Interviewer: The target is endoribonuclease YbeY from Heteroscleromorpha: MRGMPVWLKNLQSSVRFGEHLLRLQTNFILGLAGAGRYDVSVVCVESESIRNLNRVYRNVDRATDVLAFPYHEDTEPGALPPVQEEREEDYNLGDVILGISVIREECEREGVKLGHRLPVIFTHGLCHLLGYRHSTPSLTEQMYRREKALLTAFNNSFGTHVAPLTSETNY

The starting minibinder has 70 residues: EEDYDDYYEEVDKFIAEFEKVLKKAMEKGDDENRTEYIEEKIKELAKKYGLDDDTLKYFLSLFKPIISRR

Computed backbone of the complex, before any changes:
């Protein structure tokens, strides 16, 4: 029952992308994080939808590449939330919302492939679900190290060369 | 733009088609022939979509948690 912990729903049609591949990659990364017992929702949305979510929940009226909504709000970075075996909701880590058009535009500006960026953006969102932050230099370094560890393992497994979204020097 | 993501399109089609094969195989109950059937189909689909050996190993590892039997 825990063999496919990532539930991915594509609710946008503006950009064609490999949604089946992304679902498998996100499940793999969740396993690398040691969180394979938990469930994550990945929702791919139009730019206006993620803009509205950003405005309502973050007070920022701007489309963004990713939003993360942790189910467990007080998780310490690197610690998995405690679960009661019979409470299904305790296995829910939360939602990662992807603004696919925004990500594609960023990729075009940077000269990178969308398919290479999507697992990086998910990893960033997953780290937020796991309690990581980047609001101070110390927290940013902690989050960067976690993202780098996960993406290094990902790269080693699949021959890719993707890098963390969180900058070592800024955030 | 089409060429930018062409590789991922073929890989994604492979994944979508193989997931349907897995679903059907798992619905028919479990036996030794199911595993051999799945392995035959993944090789067939890998050839159809032009996946090299390294890419095939990548997808086998992604499918491993799903293919595992109790």
């Amino acid at each position: 029952m825990r063999g496919m912990p990532v539930w991915l729903k594509n609710l946008q049609s503006s950009v064609r992308f490999g949604e089946h591949l992304l679902r498998l990659q996100t499940n793999f990364i969740l396993g690398l994080a040691g969180a394979g017992r938990y469930d994550v929702s990945v929702v791919c949305v139009e730019s206006e939808s993620i803009r509205n979510l950003n405005r309502v929940y973050r007070n920022v009226d701007r489309a963004t590449d990713v939003l993360a909504f942790p189910y467990h709000e007080d998780t310490e970075p690197g610690a998995l939330p405690p679960v009661q075996e019979e409470r299904e909701e305790d296995y829910n880590l939360g939602d990662v919302i992807l603004g696919i058009s925004v990500i594609r535009e960023e990729c075009e500006r940077e000269g990178v492939k969308l398919g290479h960026r999507l697992p990086v953006i998910f990893t960033h969102g997953l780290c937020h679900l796991l309690g990581y932050r980047h609001s101070t230099p110390s927290l940013t370094e902690q989050m960067y190290r976690r993202e780098k560890a996960l993406l290094t393992a990902f790269n080693n497994s699949f021959g890719t060369h993707v890098a963390p979204l969180t900058s070592e020097t800024n955030y | 733009e089409e060429d930018y993501d062409d590789y991922y399109e073929e890989v994604d089609k492979f994944i979508a088609e193989f997931e349907k094969v897995l679903k059907k195989a798992m619905e028919k109950g479990d036996d030794e022939n199911r595993t051999e059937y799945i392995e035959e189909k993944i090789k067939e689909l890998a050839k159809k979509y032009g996946l090299d050996d390294d890419t095939l190993k990548y997808f086998l590892s992604l499918f491993k948690p799903i293919i595992s039997r109790r």

What is the site like?

Designer: It offers hydrophobic helical residues, including L21, L24, F28, L32 and F158, alongside H20, H116 and the charged R16, R23 and K113. All structures and binding outcomes here are computational estimates, not measurements.

Interviewer: The starting design, our first reference, has no reliable pose, so its contacts are unknown. Would D12Y+Y58W+R70F, in helix 1, helix 3 and the tail, leave binding unaffected?

Designer: No, predicted binding drops. The candidate has no dependable pose to explain why.

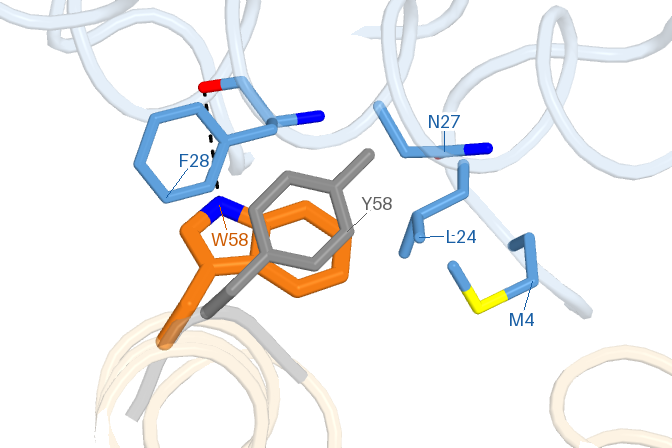
Y58W near target M4, L24, N27 and F28, with the old binder overlaid on the new pose (old side chain gray, new orange, target blue). The close-ups each come from a single predicted structure, whose polar contacts are dashed; some don't hold up in repeat predictions, and the text doesn't count them.

Interviewer: With E19I+R69Q, in helices 1 and 3, would the complex be more or less stable?

Designer: Less stable, by prediction. Its placement remains uncertain.

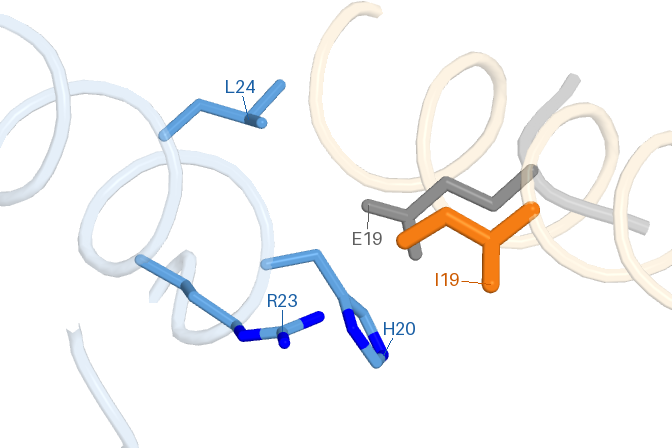
E19I near target H20, R23 and L24.

Interviewer: Should I15V+E19I+L62A, in the same helices, count as a gain?

Designer: No, computed binding is about level, again without trustworthy contacts.

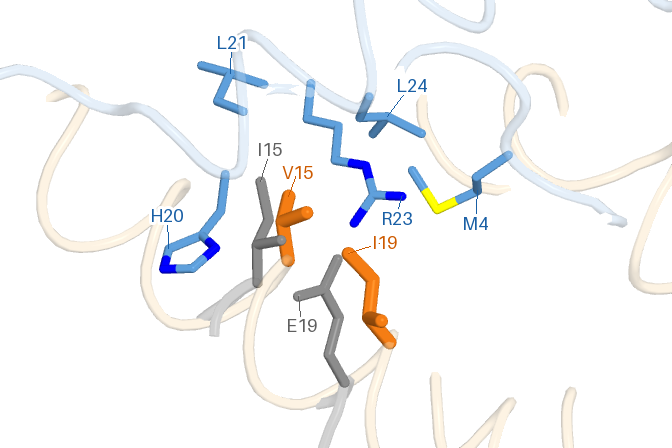
I15V+E19I near target M4, H20, L21, R23 and L24.

Interviewer: Does Y4I+Y8L, removing aromatics from the opening loop, make the binder stick better?

Designer: No, predicted binding stays roughly where it was, the pose unresolved.

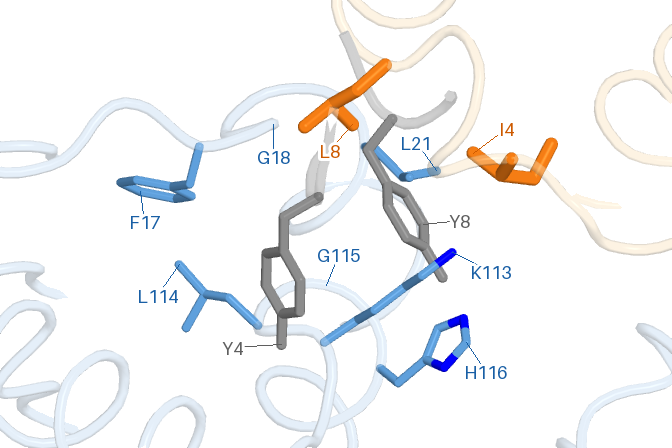
Y4I+Y8L near target F17, L21 and H116.

Interviewer: Is binding better after E1A+D5V+D12P, in that loop and helix 1?

Designer: It's predicted to be worse. Proline may disturb the helix, though no reliable pose supports that.

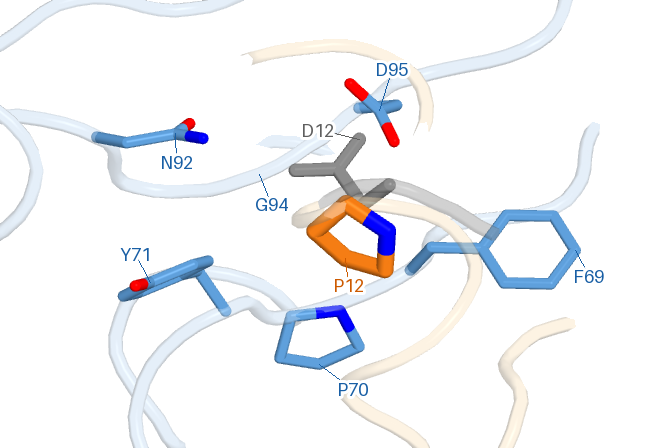
D12P near target F69, P70 and Y71, with the old binder overlaid.

Interviewer: Compare A16K+Y58K+R70Q, in helix 1, helix 3 and the tail, with the reference. Which binds more tightly?

Designer: The candidate, by prediction, and it becomes the reference. A credible pose emerges: binder K16 rests against target H20, while K58 meets target F158 and hydrogen-bonds to its backbone. Binder Q70 has no lasting contact. No replacement can be credited alone.

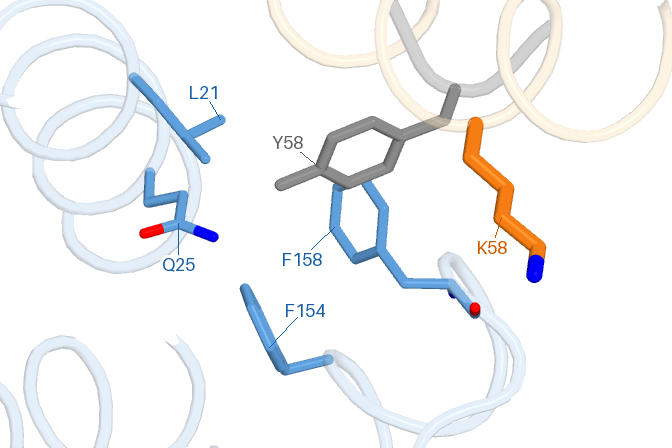
Y58K near target L21, Q25, F154 and F158.

Interviewer: Binder loop residue D3 has no steady partner, while I15 touches target H20, L21 and L24. Would D3I+I15L leave binding unaffected?

Designer: Essentially, yes, in the model. Leucine keeps those partners and I3 reaches target L114, but binder K58 loses target F158. Gains and losses may cancel.

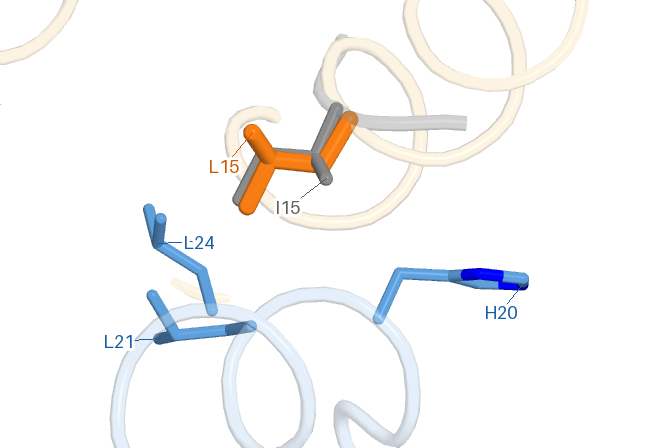
I15L near target H20, L21 and L24.

Interviewer: Binder K16 touches target H20, and F63, in helix 3, touches target L24. Would K16L+F63V make the complex more or less stable?

Designer: About equally stable, as computed. Leucine still meets H20, while valine only grazes L24, suggesting the ring is dispensable in this pose.

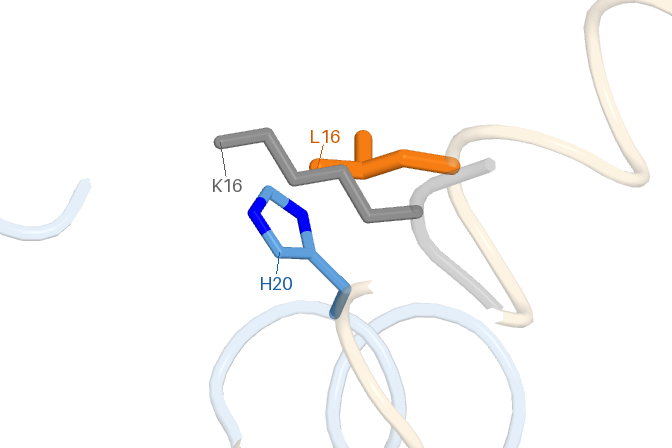
K16L beside target H20.

Interviewer: Binder D5 hydrogen-bonds to target G115's backbone, and P65, in helix 3, brushes target N27. Is D5G+P65F a gain-of-binding variant?

Designer: Yes, a large predicted gain, making it the reference. Glycine has no steady contact, but F65 lies against target F28, G31 and L32. The pose shifts: binder F59, F63 and I66 gain target L24, M4 and N27 respectively, while Y8 leaves target L21 and H116. Phenylalanine plausibly buries hydrophobic surface and suits a helix better than proline, though glycine may contribute.

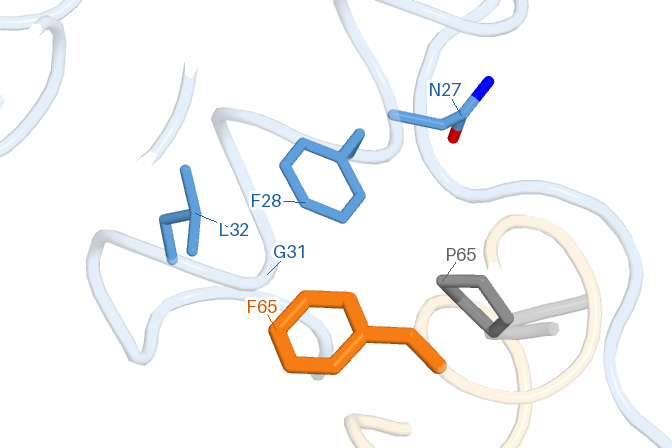
P65F near target N27, F28, G31 and L32.

Interviewer: Binder R69 touches target G31 and hydrogen-bonds to its backbone. Does R69K make it stick better?

Designer: No, expected binding hardly moves. Lysine touches G31 without that bond; new loop contacts with target G115, H116 and F158 may compensate.

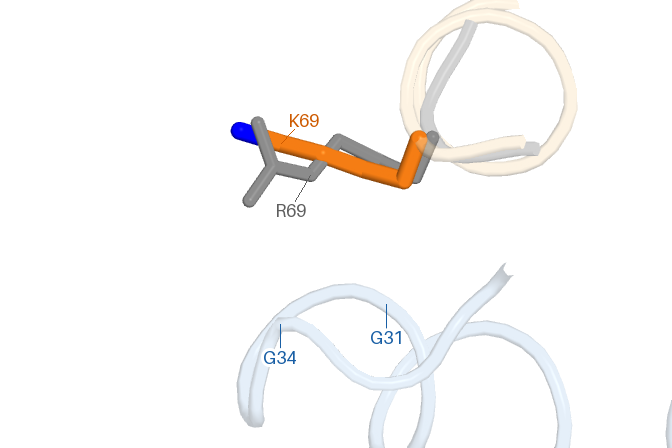
R69K near target G31 and G34.

Interviewer: Binder K16 meets target H20, and binder E19 forms a salt bridge with target R23. Is binding better after K16N+E19H?

Designer: No, it's modelled as worse. Asparagine retains H20, and histidine lies against target M4 and R23, perhaps too little to repay the lost charge pair.

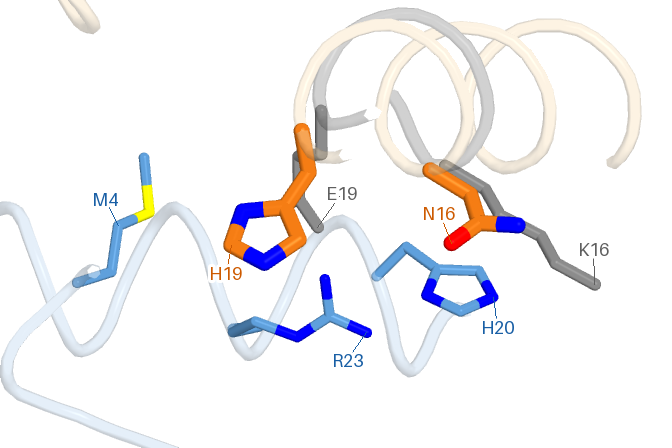
K16N+E19H near target M4, H20 and R23.

Interviewer: E19N+F65W alters that same bridge and the ring on target F28, G31 and L32. Which binds more tightly, candidate or reference?

Designer: The reference, by a wide predicted margin. Asparagine finds no stable partner. Tryptophan keeps the patch, but binder I66 loses target M4 and R69 loses its bond to target G31. The missing bridge, the bulkier ring or both could be responsible.

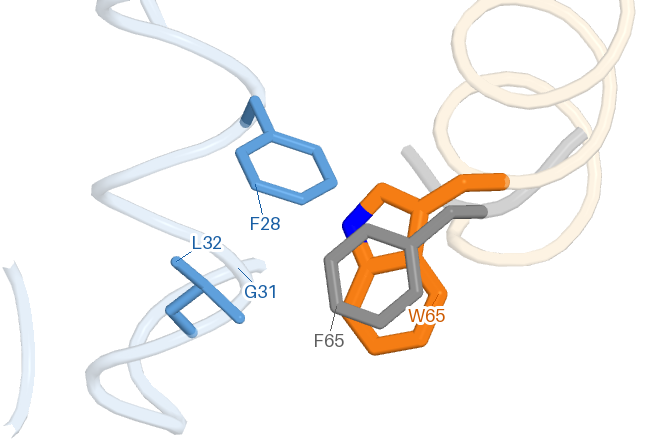
F65W near target F28, G31 and L32.

Interviewer: Binder I66, in helix 3, contacts target M4, N27 and F28. Would I66L leave binding unaffected?

Designer: No, predicted binding falls sharply. Leucine retains only N27, and binder R69 comes away from target G31. The side chains are equal in size, so isoleucine's branching probably provides the fit.

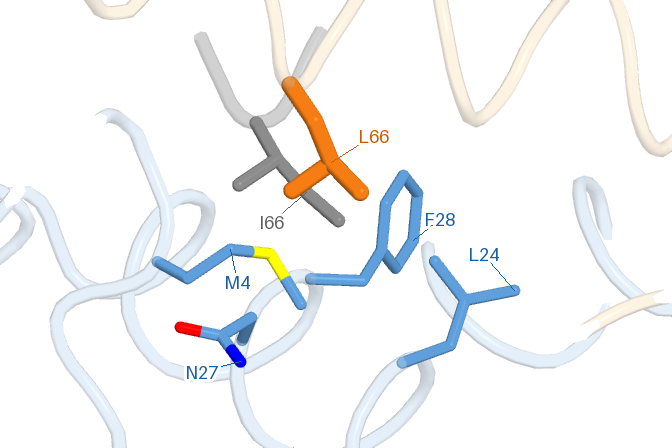
I66L near target M4, L24, N27 and F28.

Interviewer: Binder E2, in the loop, grazes target R16, E19 pairs with target R23, and F59, in helix 3, meets target L24. Is the complex more or less stable with E2D+E19I+F59V?

Designer: Less stable, as modelled. Isoleucine reaches target M4 and L24, but neither aspartate nor valine holds a contact. Despite new loop contacts, binder F63 and I66 lose target M4, and F65 loses target G31. Shrinking F59 may loosen helix 3.

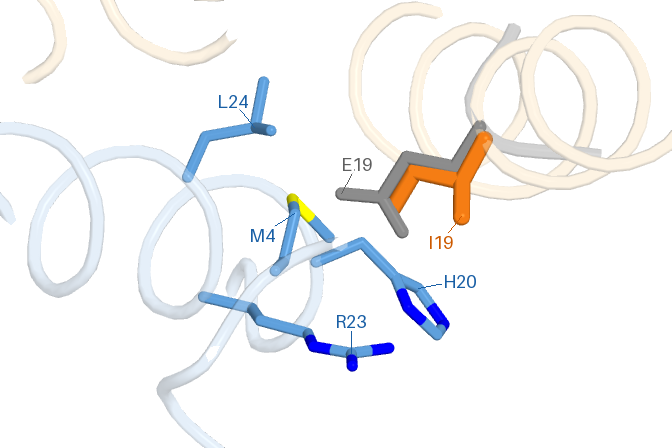
E19I near target M4, H20, R23 and L24.

Interviewer: Binder Y4 rests on target F17 and G18, and I15 on target H20, L21 and L24. Should Y4N+I15Y count as a gain?

Designer: No, it's a large computed loss. Asparagine only skims target K113 and H116. Y15 keeps its partners, but binder D12 loses its hydrogen bonds to the target backbone at H20 and L21. Crowding by tyrosine, or removing the loop's ring, may explain it.

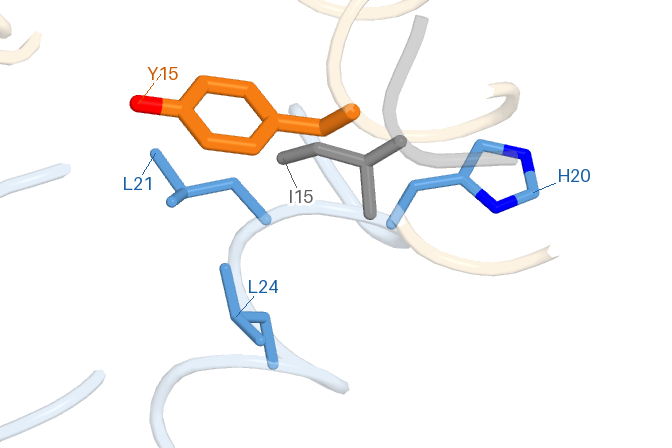
I15Y near target H20, L21 and L24.

Interviewer: Does Y4F, removing just the hydroxyl from that ring on target F17 and G18, make the binder stick better?

Designer: Yes, predicted binding improves, and this becomes the reference. The ring moves onto target L21, while binder D3, G5 and D6 engage target H116, G115 and K113 respectively. Binder E9 loses its salt bridge to target R16. The less polar ring probably suits leucine and reseats the loop.

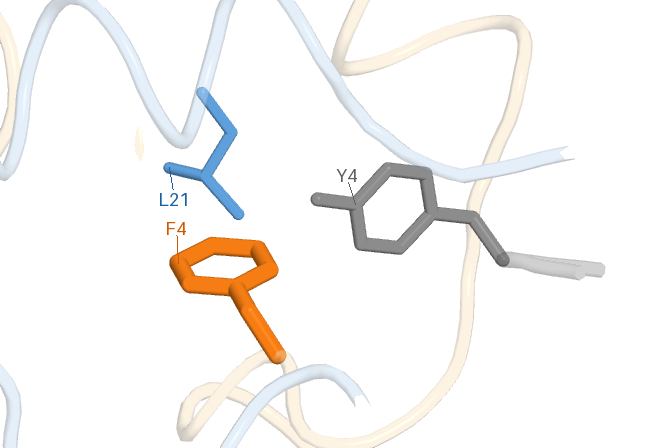
Y4F beside target L21, with the old binder overlaid.

Interviewer: Binder V11, in helix 1, has no steady target contact, and E19 still pairs with target R23. Is binding better after V11L+E19I?

Designer: Better, yes, by prediction, so both are kept. Isoleucine nestles against target M4, H20, R23 and L24, binder F18 gains target L24, and the E9 bridge returns. Hydrophobic burial may outweigh glutamate's charge pair, though L11, still without a target partner, could help indirectly.

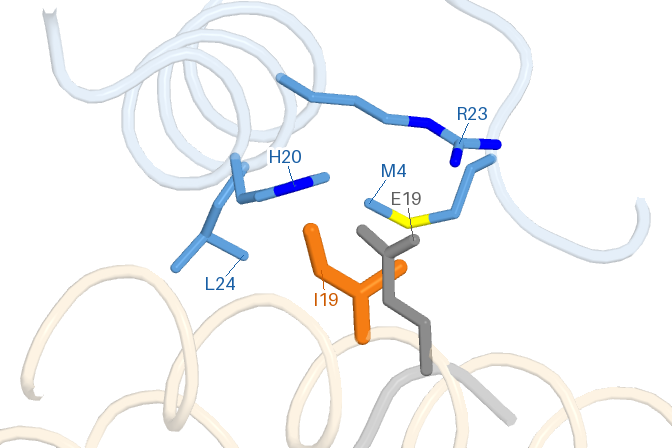
E19I near target M4, H20, R23 and L24.

Interviewer: Which design comes out best overall?

Designer: The one carrying Y4F+D5G+V11L+A16K+E19I+Y58K+P65F+R70Q, with a confident modelled interface and far better predicted binding than the start: EEDFGDYYEELDKFIKEFIKVLKKAMEKGDDENRTEYIEEKIKELAKKYGLDDDTLKKFLSLFKFIISRQ

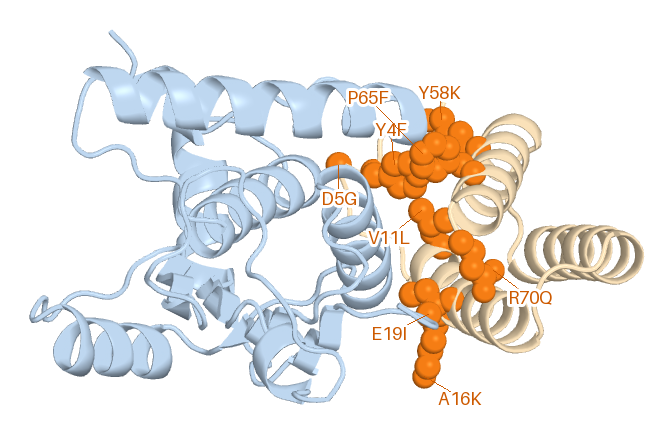
The final complex, with the target pale blue, the binder pale orange and side chains that differ from the start as orange spheres.

Interviewer: What does this target want from a binder?

Designer: The predictions favor closely fitted hydrophobic side chains on two patches. Binder I15, F18 and I19 cover the area around target L24, while L62, F65 and I66 gather around target F28. In the loop, they favor phenylalanine at 4, against target L21 and F158, with G5 bonding to the target backbone.

Polar contacts frame these patches. Binder D12 hydrogen-bonds to the target backbone from E19 to L21, and R69 to that of target G31, while D6 and E9 pair with target K113 and R16.

The clearest thing to avoid is leucine at binder position 66. Tyrosine at 15, tryptophan at 65, valine at 59 and replacing D12 are also suspect, though each appears only in combination. Isoleucine at 19 features in worse, level and better candidates, so its predicted value has to be judged alongside the rest of the design.